How does an antibody grip a surface where acidic side chains sit among aromatic ones, spread over helix, strand and loop? Covering the rings is favorable, but stripping water from the neighboring charges has a cost. That is the problem posed by this site on a pyridoxamine 5'-phosphate oxidase family protein from Mycobacteriaceae.

The target sequence: MTTFDSDPILELTEYEAWAKLASVTLGRLATSVAGQPEIFPVNFVVQRHTIVLRTAEGTKLLSALINQCVAFEADDHDVYEGWSVIVKGQARVLDDATDIAEAERAQVMPWIPTVKRRFLRITPSAISGRRFRFGGEPDDWSDPS

The starting antibody Fv: VH: QVQLQESGPGLVKPSETLSLTCTVSGFSSSEPNFHWVRQAPGKGLEWLGVIISPEDASYNTPFTSRLTISVDTSKNQFSLKLSSVTAADTAVYYCARDDESAFVHWGQGTLVTVSS VL: EIVLTQSPDFQSVTPKEKVTITCRASQSVSKLLHWYQQKPDQSPKLLIKHARTLQSGIPSRFSGSGSGTDFTLTINSLEAEDAATYYCQQVKRLPPTFGQGTKLEIK

Folding the sequences together gives this model.
């Protein structure tokens, strides 16, 4: 293991961050209305380096998109390592037939079972990510030879 | 051990589509992170694009209208198609795989000449 | 797009000398910069990853340093087989970009 590879936190490149996002289906959307933050767990899919998700009409999430500036986060881990990715950007509700058809091809798992559903697309302005390596505990040798 | 091999026609006529395949052995299927890079004769390296999942690829800006990168997981192959080629597309084309963003594995490259 | 500018474009060098190649990025790439060696008619070969980590199998006479916008590749005691073209590459932002290259020849 080299000195750099032993660093417990490594910055992800843009394309590594997108690859990590593509490997999971659950994330968190953060919004702000009048300075009040909200966080919504969402199922999502990456499509063309955007985040696509579904929500029901009339939800608190739709109301929170008044300013359309959002942050999105997803992460995963096992016992040895983990990662976290943040996307900042603009969320919009899709209402054009062409946009809706494209979003339907992403096959986003329904967020909730409803009759009326809307697609949201987050167009990123920034993406960043980190990878962590979990260390073992220091050797507990109390009887060295 | 990852090994990469480019294949495809060495001569393509102007306005036609350049089509290349990269065959991968020793591939880990967990993360498809394969790149295409080209090098015009006597020139530097130019990144063309990466495929990050079967449904998502990223392309260098000048190529977004002409370039398609795809993967066939059943054959351990990924492909490049570049449409409407000109003499400026004459280059050695490489496929590469990254490991922690560094391009550790490269194919041997294949020269494609665009000529009438 | 992040532009990488290498210096020098070309250098004729004597074996056993110390050689320094620089790479300057138009904006910060943190440590997400790699160095490659390319000999005539060969594929590029990774030398240094993440600015300073020596790739397995690369001789220890090669080293890298820097962070942010200014990076250096050093060959501490040049060998004849080090005659090649050297490229830096940033991978922090899409698209990944390469420097224009630095060609080293042996005197």

All structures here are computer models, and the binding outcomes are predicted from them, not measured. HC and LC mark the antibody's heavy and light chains, each numbered sequentially. Every variant is compared with the parent sequence, the best design up to that point.

## HC position 100, tyrosine

What does E to Y at HC position 100 do? Predicted affinity falls, and the parent sequence stays. This CDR-H3 glutamate lies against target R131 and forms salt bridges with it and target R133. Tyrosine cannot supply that charge, though the model is too uncertain to show what it does instead.

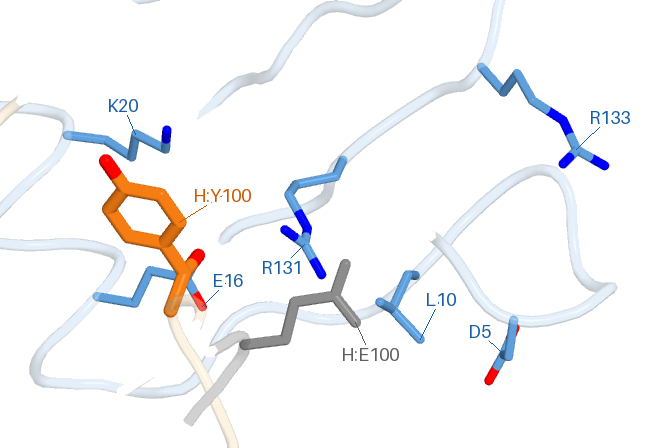
E to Y at HC position 100, with the old side chain gray, the new one orange and target residues, including R131 and R133, blue. The close-ups each come from a single predicted structure, whose polar contacts are dashed; the text goes by what most predictions agree on, which may be fewer bonds.

## LC position 96, lysine

How does P to K at LC position 96 fare? The modelled interface deteriorates sharply, so proline remains. In CDR-L3 it rests against target Y15, whereas lysine has no reliable placement. A long, charged chain is probably a poor replacement for a compact ring beside an aromatic residue.

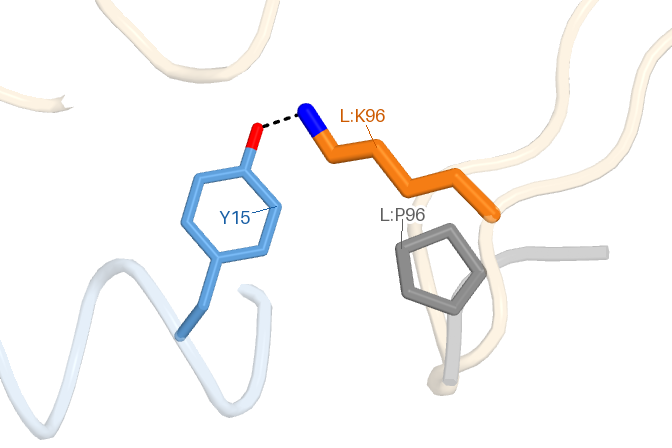
P to K at LC position 96, beside target Y15.

## LC position 53, tyrosine

What follows from T to Y at LC position 53? Predicted binding is improved, and this variant becomes the parent sequence. The CDR-L2 threonine only grazes target T2, while tyrosine settles against target S6. The larger side chain seems to span a gap to the target's N-terminal loop.

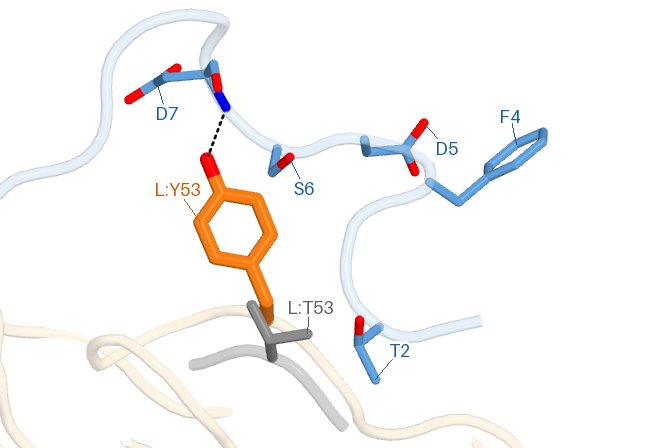
T to Y at LC position 53, with target T2, F4, D5, S6 and D7.

## HC position 101, threonine

Does S to T at HC position 101 matter? Predicted affinity falls steeply, and serine is retained. This CDR-H3 residue hydrogen bonds to target E16 through its backbone. Threonine could in principle do the same, so its extra methyl may crowd the site or bend the loop, but no dependable structure confirms this.

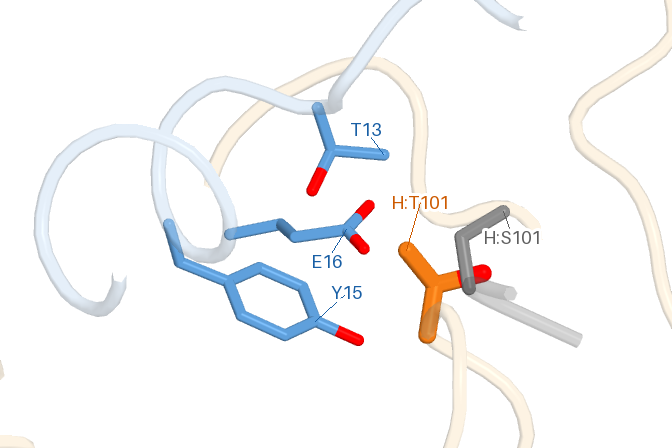
S to T at HC position 101, with target T13, Y15 and E16.

## LC position 91, isoleucine

What about V to I at LC position 91? The variant is far inferior by the score and is dropped. The CDR-L3 valine sits against target T13, and the isoleucine cannot be located with confidence. Both are hydrophobic and branched, which points to size as the difficulty.

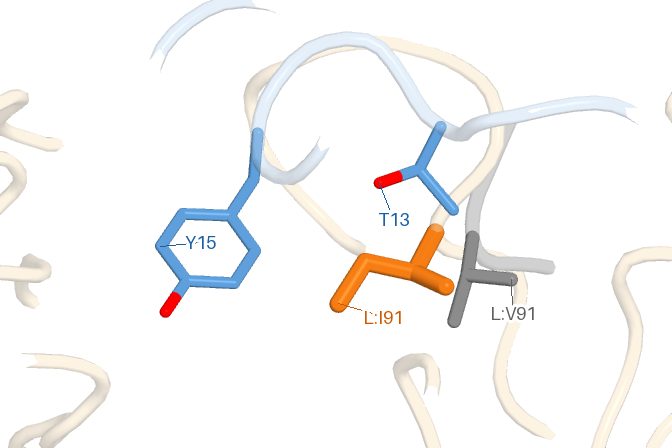
V to I at LC position 91, near target T13 and Y15.

## LC position 91, glutamine

And V to Q at LC position 91? Predicted binding is reduced, so valine stays. Glutamine still meets target T13, and LC K92 gains packing against target E11. However, LC P96 loses touch with target Y15, and HC E100 loses its salt bridge to target R131. Space here appears limited, with flexible glutamine perhaps easier to accommodate than isoleucine.

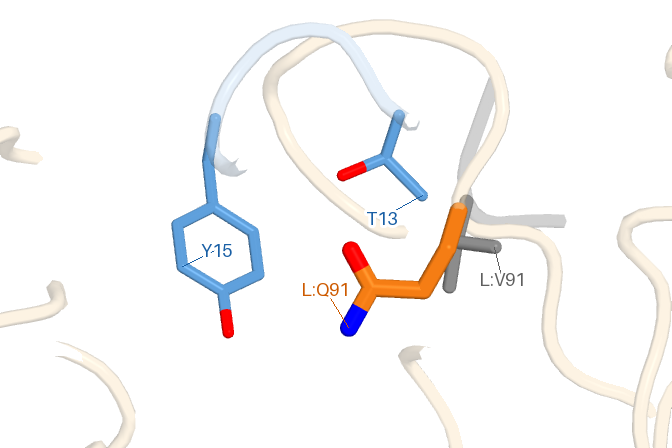
V to Q at LC position 91, near target T13 and Y15.

## LC position 30, leucine

How does the interface respond to S to L at LC position 30? It deteriorates greatly in the model, and the substitution is discarded. The CDR-L1 serine hydrogen bonds to target E11. Leucine's placement is uncertain, but its side chain offers a carboxylate no such bond.

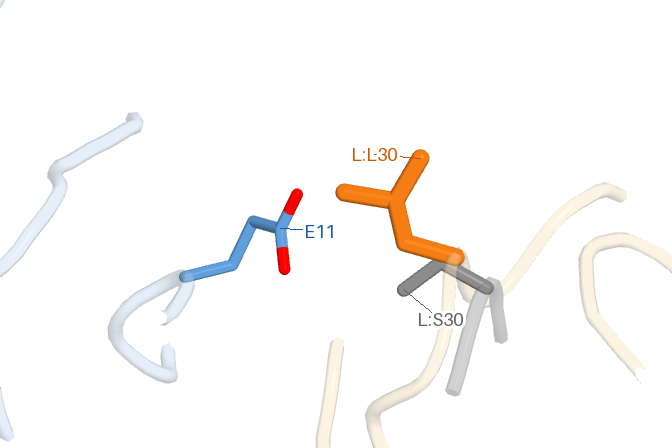
S to L at LC position 30, beside target E11.

## HC position 98, lysine

What comes of D to K at HC position 98? Predicted affinity falls a long way, leaving the parent sequence in place. The CDR-H3 aspartate touches and hydrogen bonds to target Y15, but lies near the like charge of target E16. Lysine would remove that repulsion, yet yields no trustworthy binding geometry. Opposite charge alone is apparently not enough here.

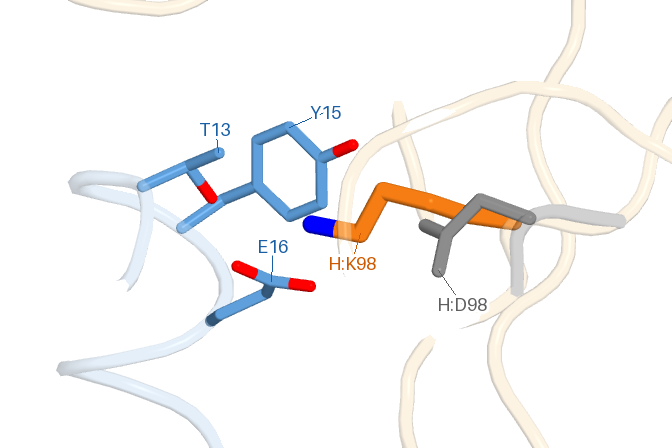
D to K at HC position 98, laid onto the parent's pose, with target T13, Y15 and E16.

## LC position 30, lysine

Where does S to K at LC position 30 rank? It is far inferior by the score, so serine and its hydrogen bond to target E11 remain. Lysine could pair with glutamate, but the model finds no convincing arrangement. Taken with leucine, this suggests a need for a small polar residue.

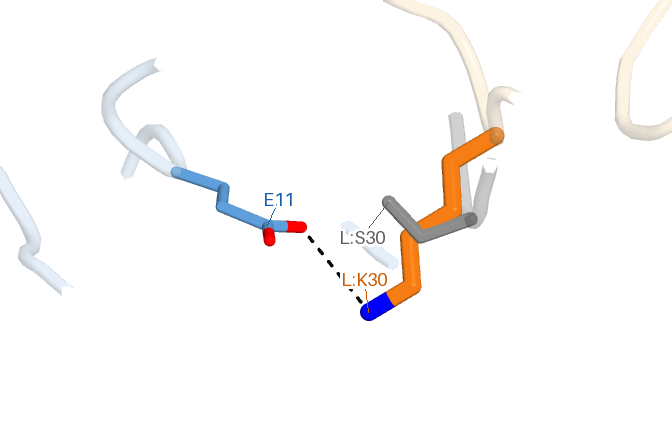
S to K at LC position 30, beside target E11.

## HC position 52, leucine

What is the effect of I to L at HC position 52? Predicted binding is essentially unchanged, and isoleucine is kept. Packing at this CDR-H2 position shifts from target A19 to target Y15, while HC E100 loses its salt bridge to target R131. One hydrophobic contact on the helix may simply stand in for another.

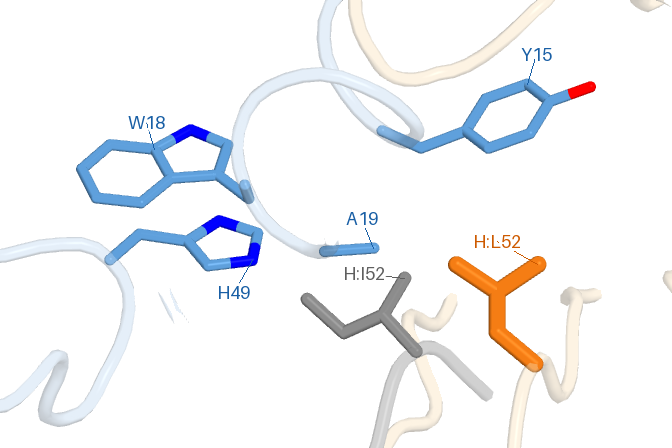
I to L at HC position 52, with target Y15, W18, A19 and H49.

## HC position 100, proline

How does E to P at HC position 100 compare? Predicted binding is severely reduced, and glutamate stays. It packs and pairs with target R131, whereas the proline variant has no well-defined fit. Like tyrosine, proline removes the charge. It also restricts the CDR-H3 backbone, which may explain its larger penalty.

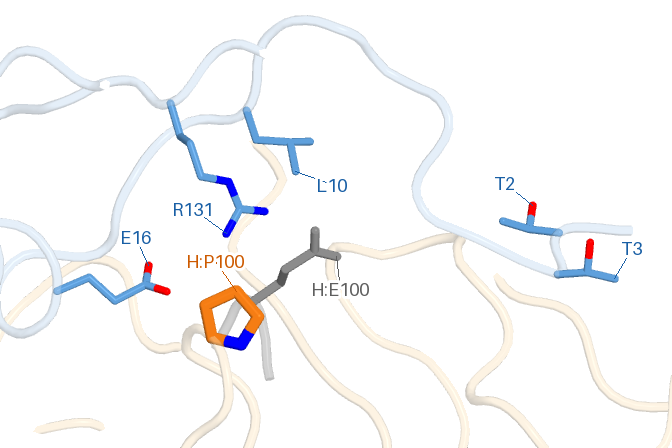
E to P at HC position 100, with target residues including L10, E16 and R131.

## HC position 98, tyrosine

What happens with D to Y at HC position 98? Predicted affinity rises, and the substitution joins LC Y53 in the parent sequence. Tyrosine gives up aspartate's hydrogen bond to target Y15, but lies against target Y15 and E16 and hydrogen bonds to target T13 and E16. It plausibly relieves the repulsion while supplying a ring and hydroxyl that lysine lacks.

Elsewhere, HC E55 gains packing and a hydrogen bond with target Q47, plus a backbone hydrogen bond with target R48. The salt bridge from HC E100 to target R131 disappears, as does the contact of LC P96 with target Y15. Those contacts alone therefore may not explain the earlier penalties at these two positions.

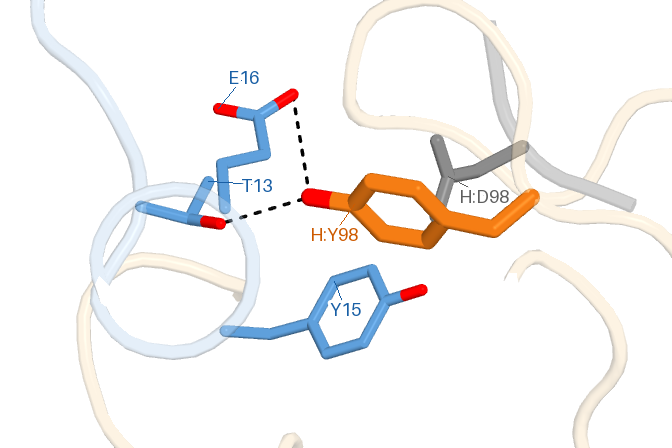
D to Y at HC position 98, with target T13, Y15 and E16.

## HC position 33, isoleucine

What does N to I at HC position 33 bring? The modelled interface deteriorates badly, so asparagine is retained. This CDR-H1 residue only brushes target Y15, and isoleucine cannot be placed reliably. So faint a contact does not explain so large a loss.

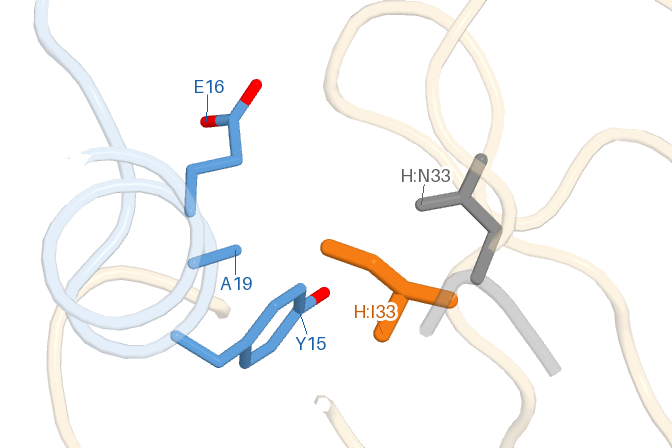
N to I at HC position 33, with target Y15, E16 and A19.

## LC position 94, isoleucine

Does L to I at LC position 94 make a difference? Predicted affinity falls markedly, and leucine stays. Both CDR-L3 residues nestle against target E14 and Y15 and make a backbone hydrogen bond to the former. On the other chain, however, HC E55 loses its packing and hydrogen bond with target Q47. Moving the side chain's branch point may shift how the antibody sits, though the local contacts give no explanation.

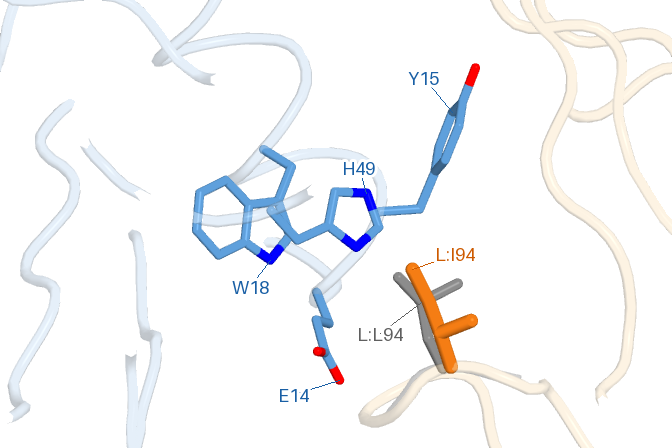
L to I at LC position 94, with target E14, Y15, W18 and H49.

## HC position 58, alanine

How does S to A at HC position 58 turn out? The variant is superior by the score and is carried forward. Both residues make only glancing contact from CDR-H2 with target H49. Hydrogen bonds are lost from HC D56 to the backbone of target R48 and from LC Y53 to target D7, so the contacts do not account for the gain.

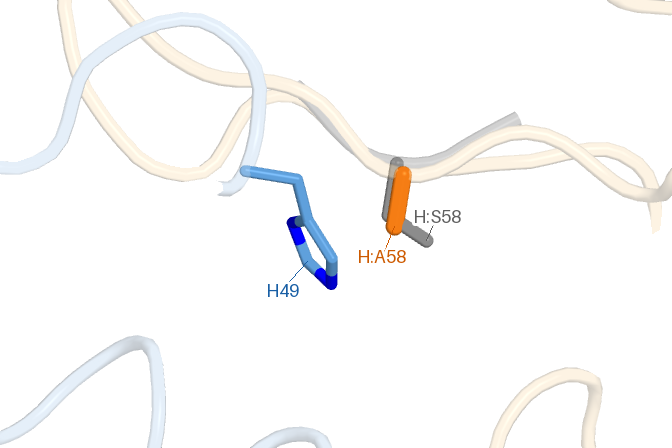
S to A at HC position 58, beside target H49.

## The resulting design

Which design ranks highest? It combines LC Y53, HC Y98 and HC A58, is far superior to the start by the score, and has a confidently modelled interface.

Its sequence: VH: QVQLQESGPGLVKPSETLSLTCTVSGFSSSEPNFHWVRQAPGKGLEWLGVIISPEDAAYNTPFTSRLTISVDTSKNQFSLKLSSVTAADTAVYYCARYDESAFVHWGQGTLVTVSS VL: EIVLTQSPDFQSVTPKEKVTITCRASQSVSKLLHWYQQKPDQSPKLLIKHARYLQSGIPSRFSGSGSGTDFTLTINSLEAEDAATYYCQQVKRLPPTFGQGTKLEIK

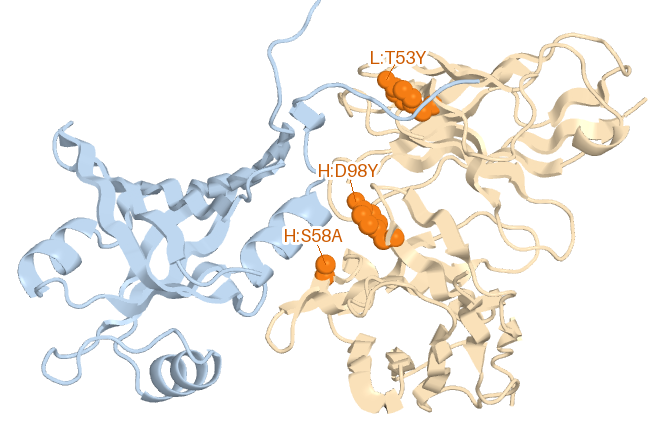
The whole final complex, with the target pale blue, the binder pale orange and side chains that differ from the start as orange spheres.

What does this target want from a binder? The predictions favor a close fit along target E11 to E16, centered on target Y15. HC H35, V50, I52 and Y98 and LC L94 surround that ring. HC position 98 does best with tyrosine, which both packs and hydrogen bonds. HC position 52 accepts isoleucine or leucine, while LC position 94 strongly prefers leucine, and LC position 91 prefers compact valine against target T13.

The target's acids are best met by polar partners: LC S30 and K92 for target E11, LC R93 for target E14, and HC Y98 and the backbone of HC S101 for target E16. Farther out, the models favor an aromatic residue at LC position 53, which ends up against target F4 and D5, and alanine at HC position 58. HC E55 and D56 hold target V46 to H49.

The predictions argue against added bulk at LC positions 30 and 91 or HC position 101, and against replacing LC P96, HC N33 or HC E100 with the residues tried. They also discourage placing lysine merely because a glutamate is near, since size and shape appear to count at least as much as charge.